# Minibinder replacements against an immunity 26/phosphotriesterase HocA family protein

An isoleucine in a short loop, with an aspartate and an arginine on the flanking strands, marked the binding site on this immunity 26/phosphotriesterase HocA family protein from the Sinorhizobium/Ensifer group. Effects on binding were computed from predicted complexes, and nothing was measured.

Target sequence: MAKKQALTGDFVEIKLKEGVYCFARVLREPYFAFYDACSEDTQEVEELAARTVMFKLAVMNRALGSGRWRVIGHRPLEEELQLPIKTFRQDAISRKLYVYVDGQERPATREECEGLERAAVWDPEHVEDRLRDHYAGVPNKWTESLKLKADAKVAPTPQ

Starting minibinder, 84 residues: MSEEDIEIEIGPSDLPPGFSKMSDEEKDKFFEYMVSRMDKVYGLSEDEKEKVREALRKLRGDGDKPQEVEVNGKIIKIKMLYFN

This is the structural model for those sequences.
């Protein structure tokens, strides 16, 4: 059987565990948008398209070969889901910040990087952990680790 | 003079693609590149390079535990972000 390749605009069901599903949308490769939708059953694409997108992540292509991520439908992408996705990176040694968009990077301020996802291509298993943690209402260790941290400044004298 | 904390935070963009799937030996080869970059910035003695190598090996085993290395009287704190 030929492997199914995802197309831009595909809806993806993600099995988090037995009887628990969440849902994503295939964006411009390698990005997915993840819907604020968790269910015991698969969902209709019309209902999913009306849901809020929680976050957008680059994910390794093997996600769709995993058997846990399944294409369940398709619609042409909405215009807002076609917008360029910004991420940031910070060099380990120089500590300089950069914004990454469409395969290009440029120096950036801390303010520009606030709220952005760190430039990373996620393992599908780690995305699944993030989704499980989200719906359990607890912090996700991958997400917390990858957030832009406060500057390493000399701490004020304690009061 | 006054002490400055030096922090090195190794994130996904600092590592080669597929780093988490590499063997320990392959990871340690990549760490030689990191040691070289640090040497260019800080001017490491051979003893200091070995201390950095040891720190990176420990981070490979437990990325949650930041390591500290003394270089020229200053402390360099090295940590690896959770991405593996």

At the start, binder Arg37, Met38 and Val41 surrounded that isoleucine, Ile93. The binder's first strand lay against target Ala92, and its tail reached target Trp142 and Leu146.

## S13G and L81V

With S13G and L81V, the design scored far below the start. Binder Ser13 had rested against target Arg89, and binder Leu81 against target Arg118 and Leu146, but the new complex could not be modelled reliably. Glycine loosens a loop and valine has less reach than leucine, so either may have been responsible.

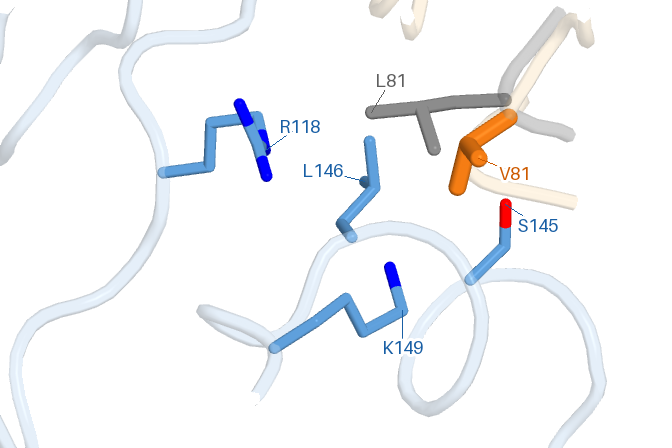
L81V laid onto the earlier pose, with the old side chain gray, the new one orange and target residues, including Arg118 and Leu146, blue. Only one of the repeated predictions is pictured each time, with dashes for its possible hydrogen bonds; the discussion ignores those that don't recur across predictions.

## S20M and L81Y

S20M and L81Y made a far poorer predicted binder than the start. Binder Ser20 had no stable partner, so suspicion fell on position 81, where a bulky tyrosine may have fitted badly against target Arg118 and Leu146. No dependable pose emerged to confirm this.

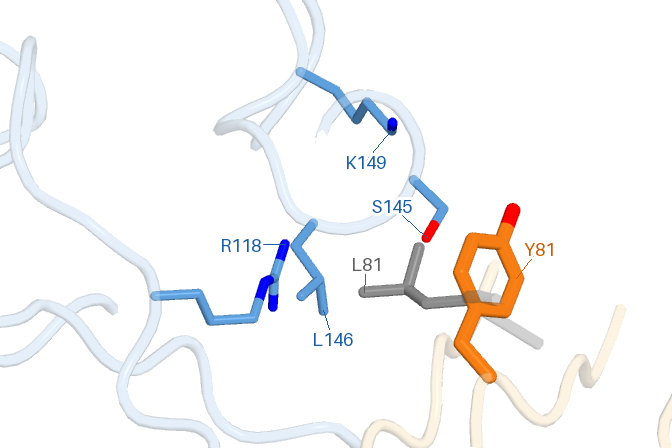
L81Y beside target Arg118, Ser145, Leu146 and Lys149.

## I10M and K21Q

The modelled interaction became far weaker than the start's with I10M and K21Q, and the binder's placement was uncertain. Binder Ile10 had only grazed target Ala92, and binder Lys21 had made no lasting contact, so the contacts did not explain the loss.

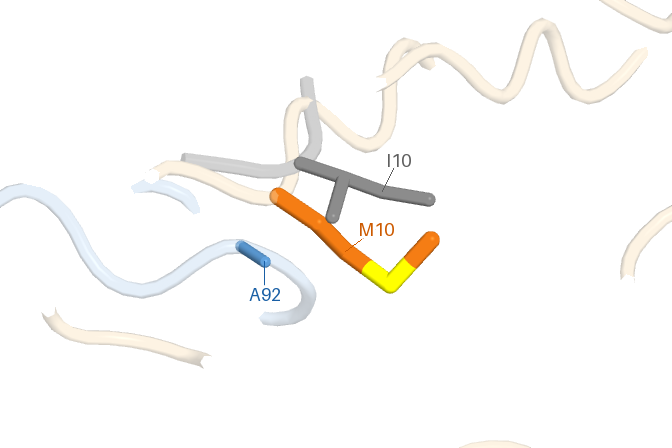
I10M beside target Ala92.

## V41A and D47S

The design carrying V41A and D47S scored above the start and became the best design so far. In the binder's first helix, alanine only brushed target Ile93, where valine had sat snugly, while position 47 stayed out of the interface. Binder Glu9 also lost its salt bridge to target Lys149. These losses did not explain the gain, though alanine's preference for helices may have helped.

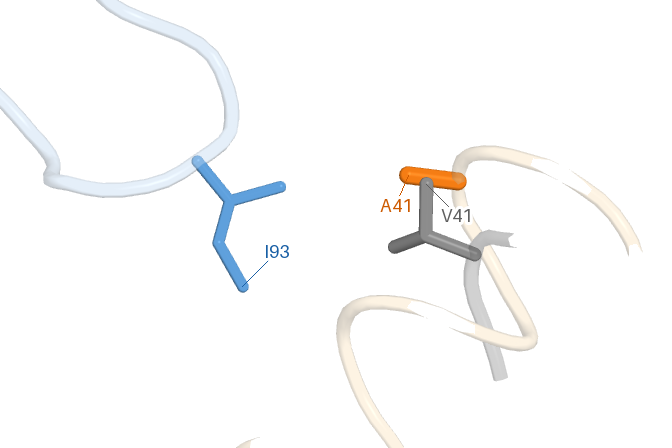
V41A beside target Ile93.

## P17L and D62N

Adding P17L and D62N strengthened the modelled interaction, and both were kept. Binder Pro17 had made no regular contact, whereas leucine reached from this loop to target Val121. Position 62 had no partner before or after, so the new hydrophobic contact was the likelier cause, although it was never tested alone.

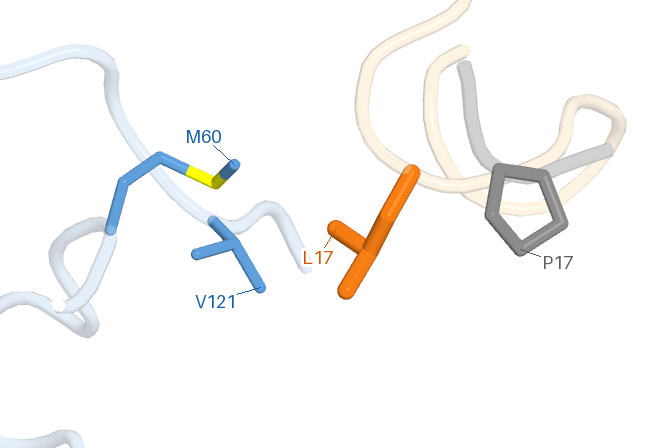
P17L with target Met60 and Val121.

## I10V and R37Q

I10V with R37Q scored far below the best design so far and left no credible pose. Binder Arg37 had formed a salt bridge with target Asp91 and leaned on Ile93, while binder Ile10 had scarcely met the target. Neutral glutamine cannot supply that charge pairing, a plausible reason for the drop.

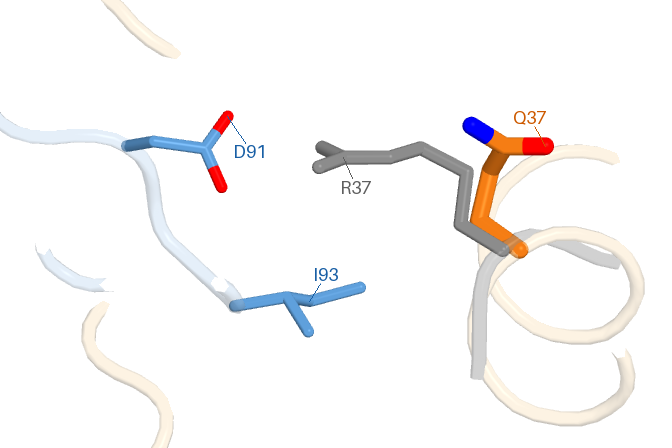
R37Q laid onto the earlier pose, with target Asp91 and Ile93.

## S13M and L17F

S13M and L17F left the modelled interaction about unchanged and were not adopted. Methionine at binder position 13 kept serine's contact with target Arg89 and added Tyr100 and Ala119. Phenylalanine at 17 lost leucine's hold on target Val121, so a gain and a loss may have cancelled.

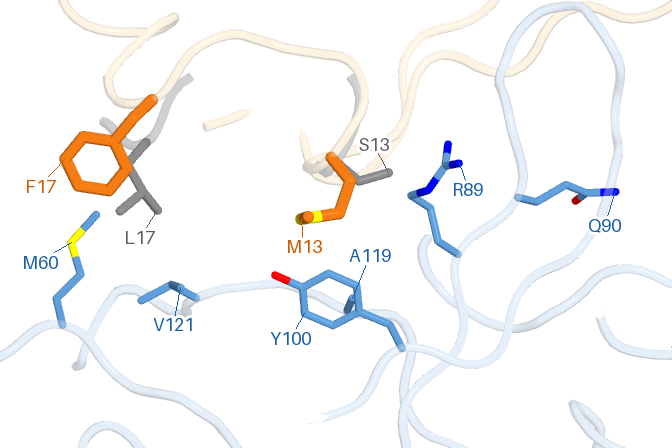
S13M and L17F among target residues including Arg89, Tyr100, Ala119 and Val121.

## I10V and Y82L

A design with I10V and Y82L scored about level with the best design so far, which was retained. Binder Leu82 lacked tyrosine's hydrogen bond to target Lys141, but still lay against Lys141 and Trp142 and kept the backbone hydrogen bond to Ser145. Binder Val10 skimmed target Ala92 as isoleucine had, and its apparent tolerance here pointed to R37Q as the cause of the earlier drop.

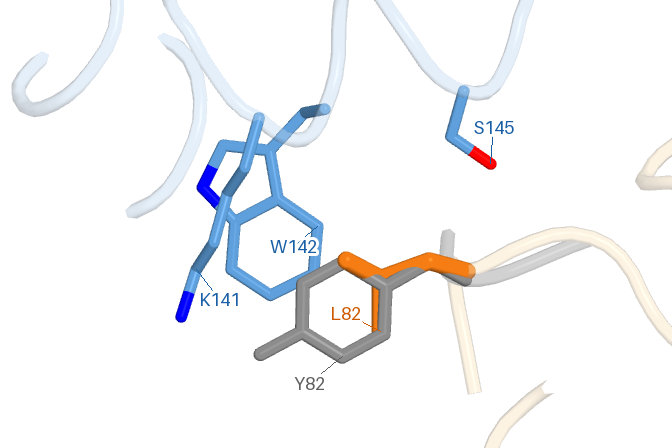
Y82L with target Lys141, Trp142 and Ser145.

## K21R and L81K

Together, K21R and L81K gave a far poorer predicted binder that could not be placed reliably. By this stage binder Lys21 had a salt bridge to target Asp123, which arginine could in principle preserve. Lysine at 81 put a positive charge where leucine had met target Arg118 and Leu146, probably the more disruptive replacement.

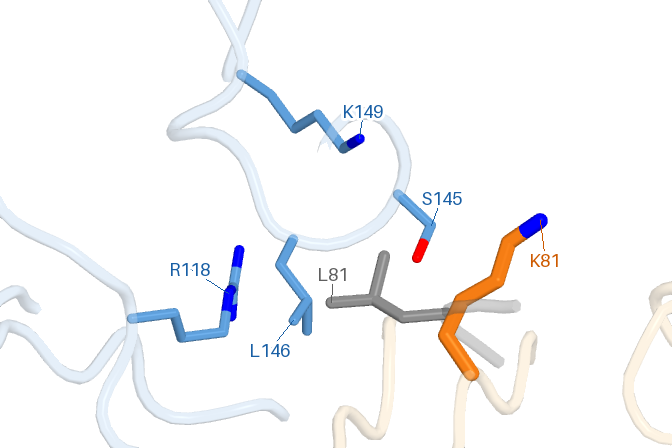
L81K near target Arg118, Leu146 and Lys149.

## E7Q and E9Y

After E7Q and E9Y, the modelled interaction was far weaker, with no trustworthy pose. In the best design so far, binder Glu9 had salt bridges to target Arg95 and Arg118 and a backbone hydrogen bond with Ala92, while binder Glu7 lightly touched target Ala92 and Arg95. Removing both negative charges probably cost attraction to this basic patch.

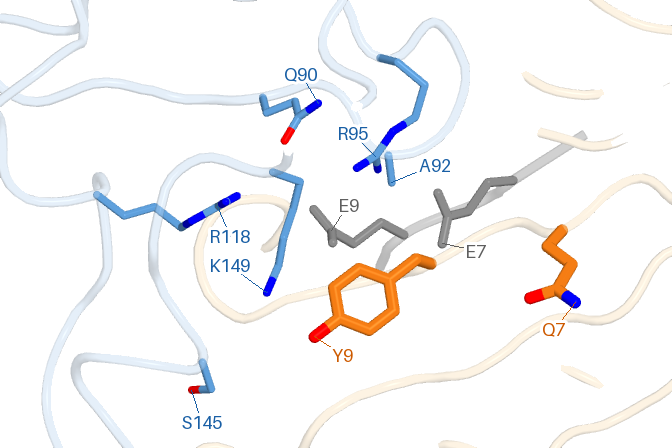
E9Y and E7Q near target Ala92, Arg95 and Arg118.

## E9D and L15V

E9D and L15V produced a better predicted binder, and both were carried forward. The shorter Asp9 kept the salt bridge to target Arg95 but gave up the links to Arg118 and Ala92, and binder position 15 remained without a partner. Elsewhere, binder Pro12 gained contact with target Arg118, and binder Asn84 a hydrogen bond to target Asp123, while some other contacts lapsed. The benefit may have come from this resettling, which could not be assigned to either replacement.

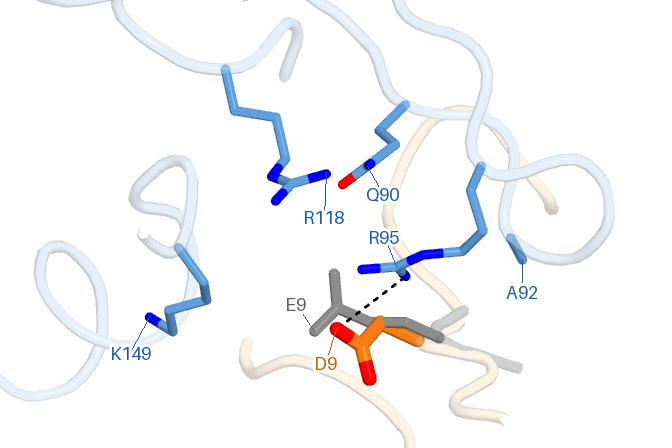
E9D near target Ala92, Arg95 and Arg118.

## R37K and F83Y

The pair R37K and F83Y scored far below the best design so far. Binder Lys37 preserved arginine's contacts with target Asp91 and Ile93, but binder Tyr83 lost phenylalanine's faint contact with target Trp142. Its neighbours Leu81 and Tyr82 came away from target Leu146 and Lys141, and binder Asp14 lost its hydrogen bond to target Ala92. The added hydroxyl may have displaced the tail, though lysine could have contributed.

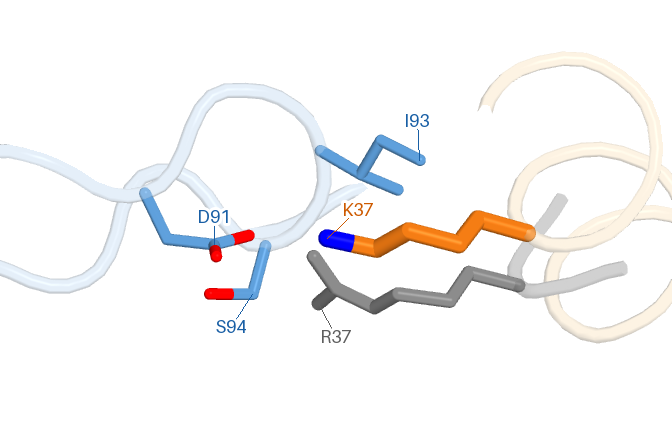
R37K with target Asp91, Ile93 and Ser94.

## I8M and M34Y

I8M and M34Y weakened the modelled interaction. Binder Met8 kept isoleucine's contact with target Ala92 and added Ile93, which binder position 34 touched both before and after. The contacts offered no clear cause, and touching more of the target did not guarantee a better prediction.

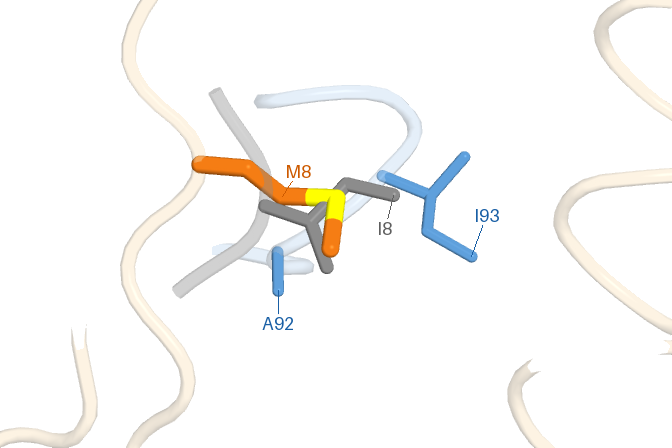
I8M with target Ala92 and Ile93.

## E7H and I8F

A far poorer predicted binder, with no settled pose, resulted from E7H and I8F. Histidine removed a negative charge near target Arg95, and phenylalanine put a large ring where binder Ile8 had fitted against target Ala92. Either could have dislodged the binder's first strand.

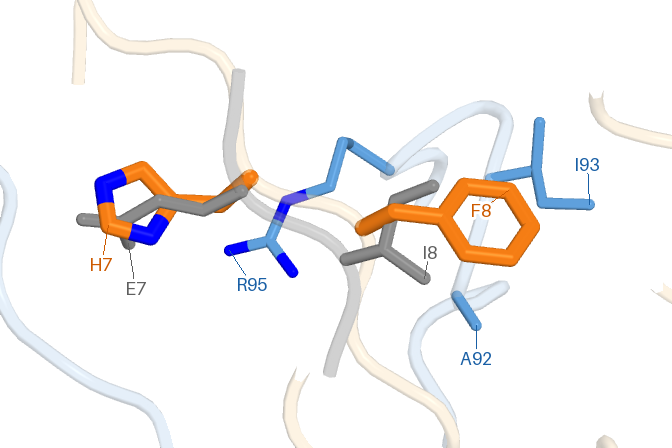
I8F and E7H laid onto the earlier pose, with target Ala92, Ile93 and Arg95.

## D9N and L17S

With D9N and L17S, the design scored below the best design so far. Neutral Asn9 lost the salt bridge to target Arg95, and small, polar Ser17 lost leucine's contacts with target Met60 and Val121. The bridge from binder Lys21 to target Asp123 also disappeared. Both replacements plausibly contributed.

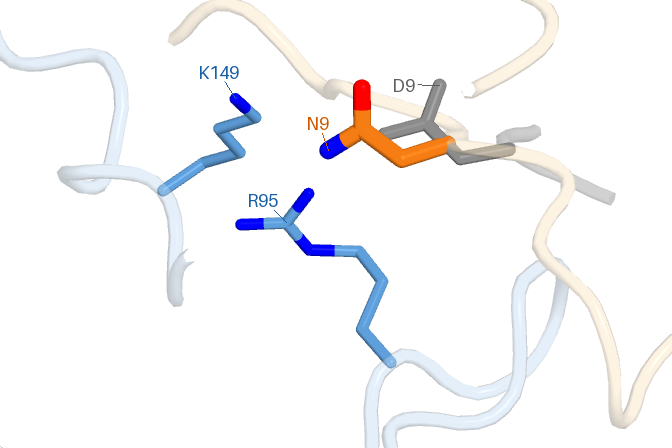
D9N with target Arg95 and Lys149.

## M38Q and L81Y

M38Q and L81Y made the modelled interaction far weaker, and no reliable complex was predicted. Glutamine placed a polar amide where binder Met38 had covered target Ile93, and tyrosine again replaced the leucine facing target Arg118 and Leu146. Both designs containing L81Y fared badly, but neither isolated it.

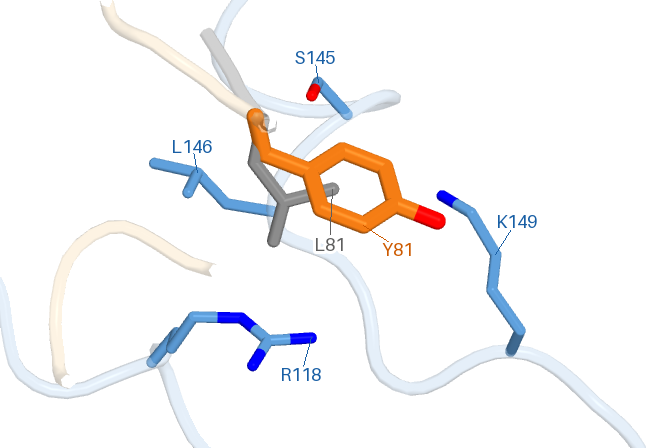
L81Y laid onto the earlier pose, near target Arg118 and Leu146.

## V41A, D47S, P17L, D62N, E9D and L15V together

The best design overall carried these six replacements. It scored far above the start, and its interface was predicted with confidence.

Final sequence: MSEEDIEIDIGPSDVPLGFSKMSDEEKDKFFEYMVSRMDKAYGLSESEKEKVREALRKLRGNGDKPQEVEVNGKIIKIKMLYFN

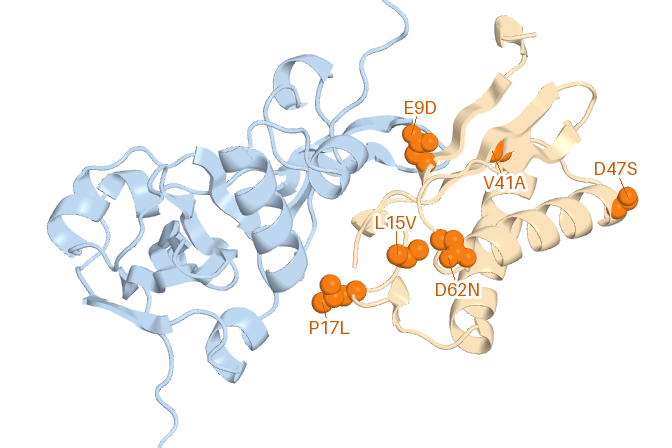
The final complex, with the target pale blue, the binder pale orange and side chains that differ from the start as orange spheres.

## What the predictions favored

Around the target's Ala92 and Ile93 loop, the predictions favored nonaromatic hydrophobic side chains, supplied by binder Ile8, Met34 and Met38, with alanine sufficient at 41. They also favored complementary charges: binder Arg37 for target Asp91, an acid at binder position 9 for target Arg95, and binder Lys21 for target Asp123.

Leucine suited binder position 17, against target Met60 and Val121, and position 81, against target Arg118 and Leu146. Every design that replaced Leu81 fell far behind, whereas binder position 82 appeared to accept either tyrosine or leucine.

Because replacements came in pairs, the cautions remained inferences. The predictions argued against neutralizing binder positions 9 or 37, putting polar side chains at 17 or 38, adding aromatic bulk at 8 or 34, using tyrosine at 83, and making position 81 shorter, bulkier or positively charged.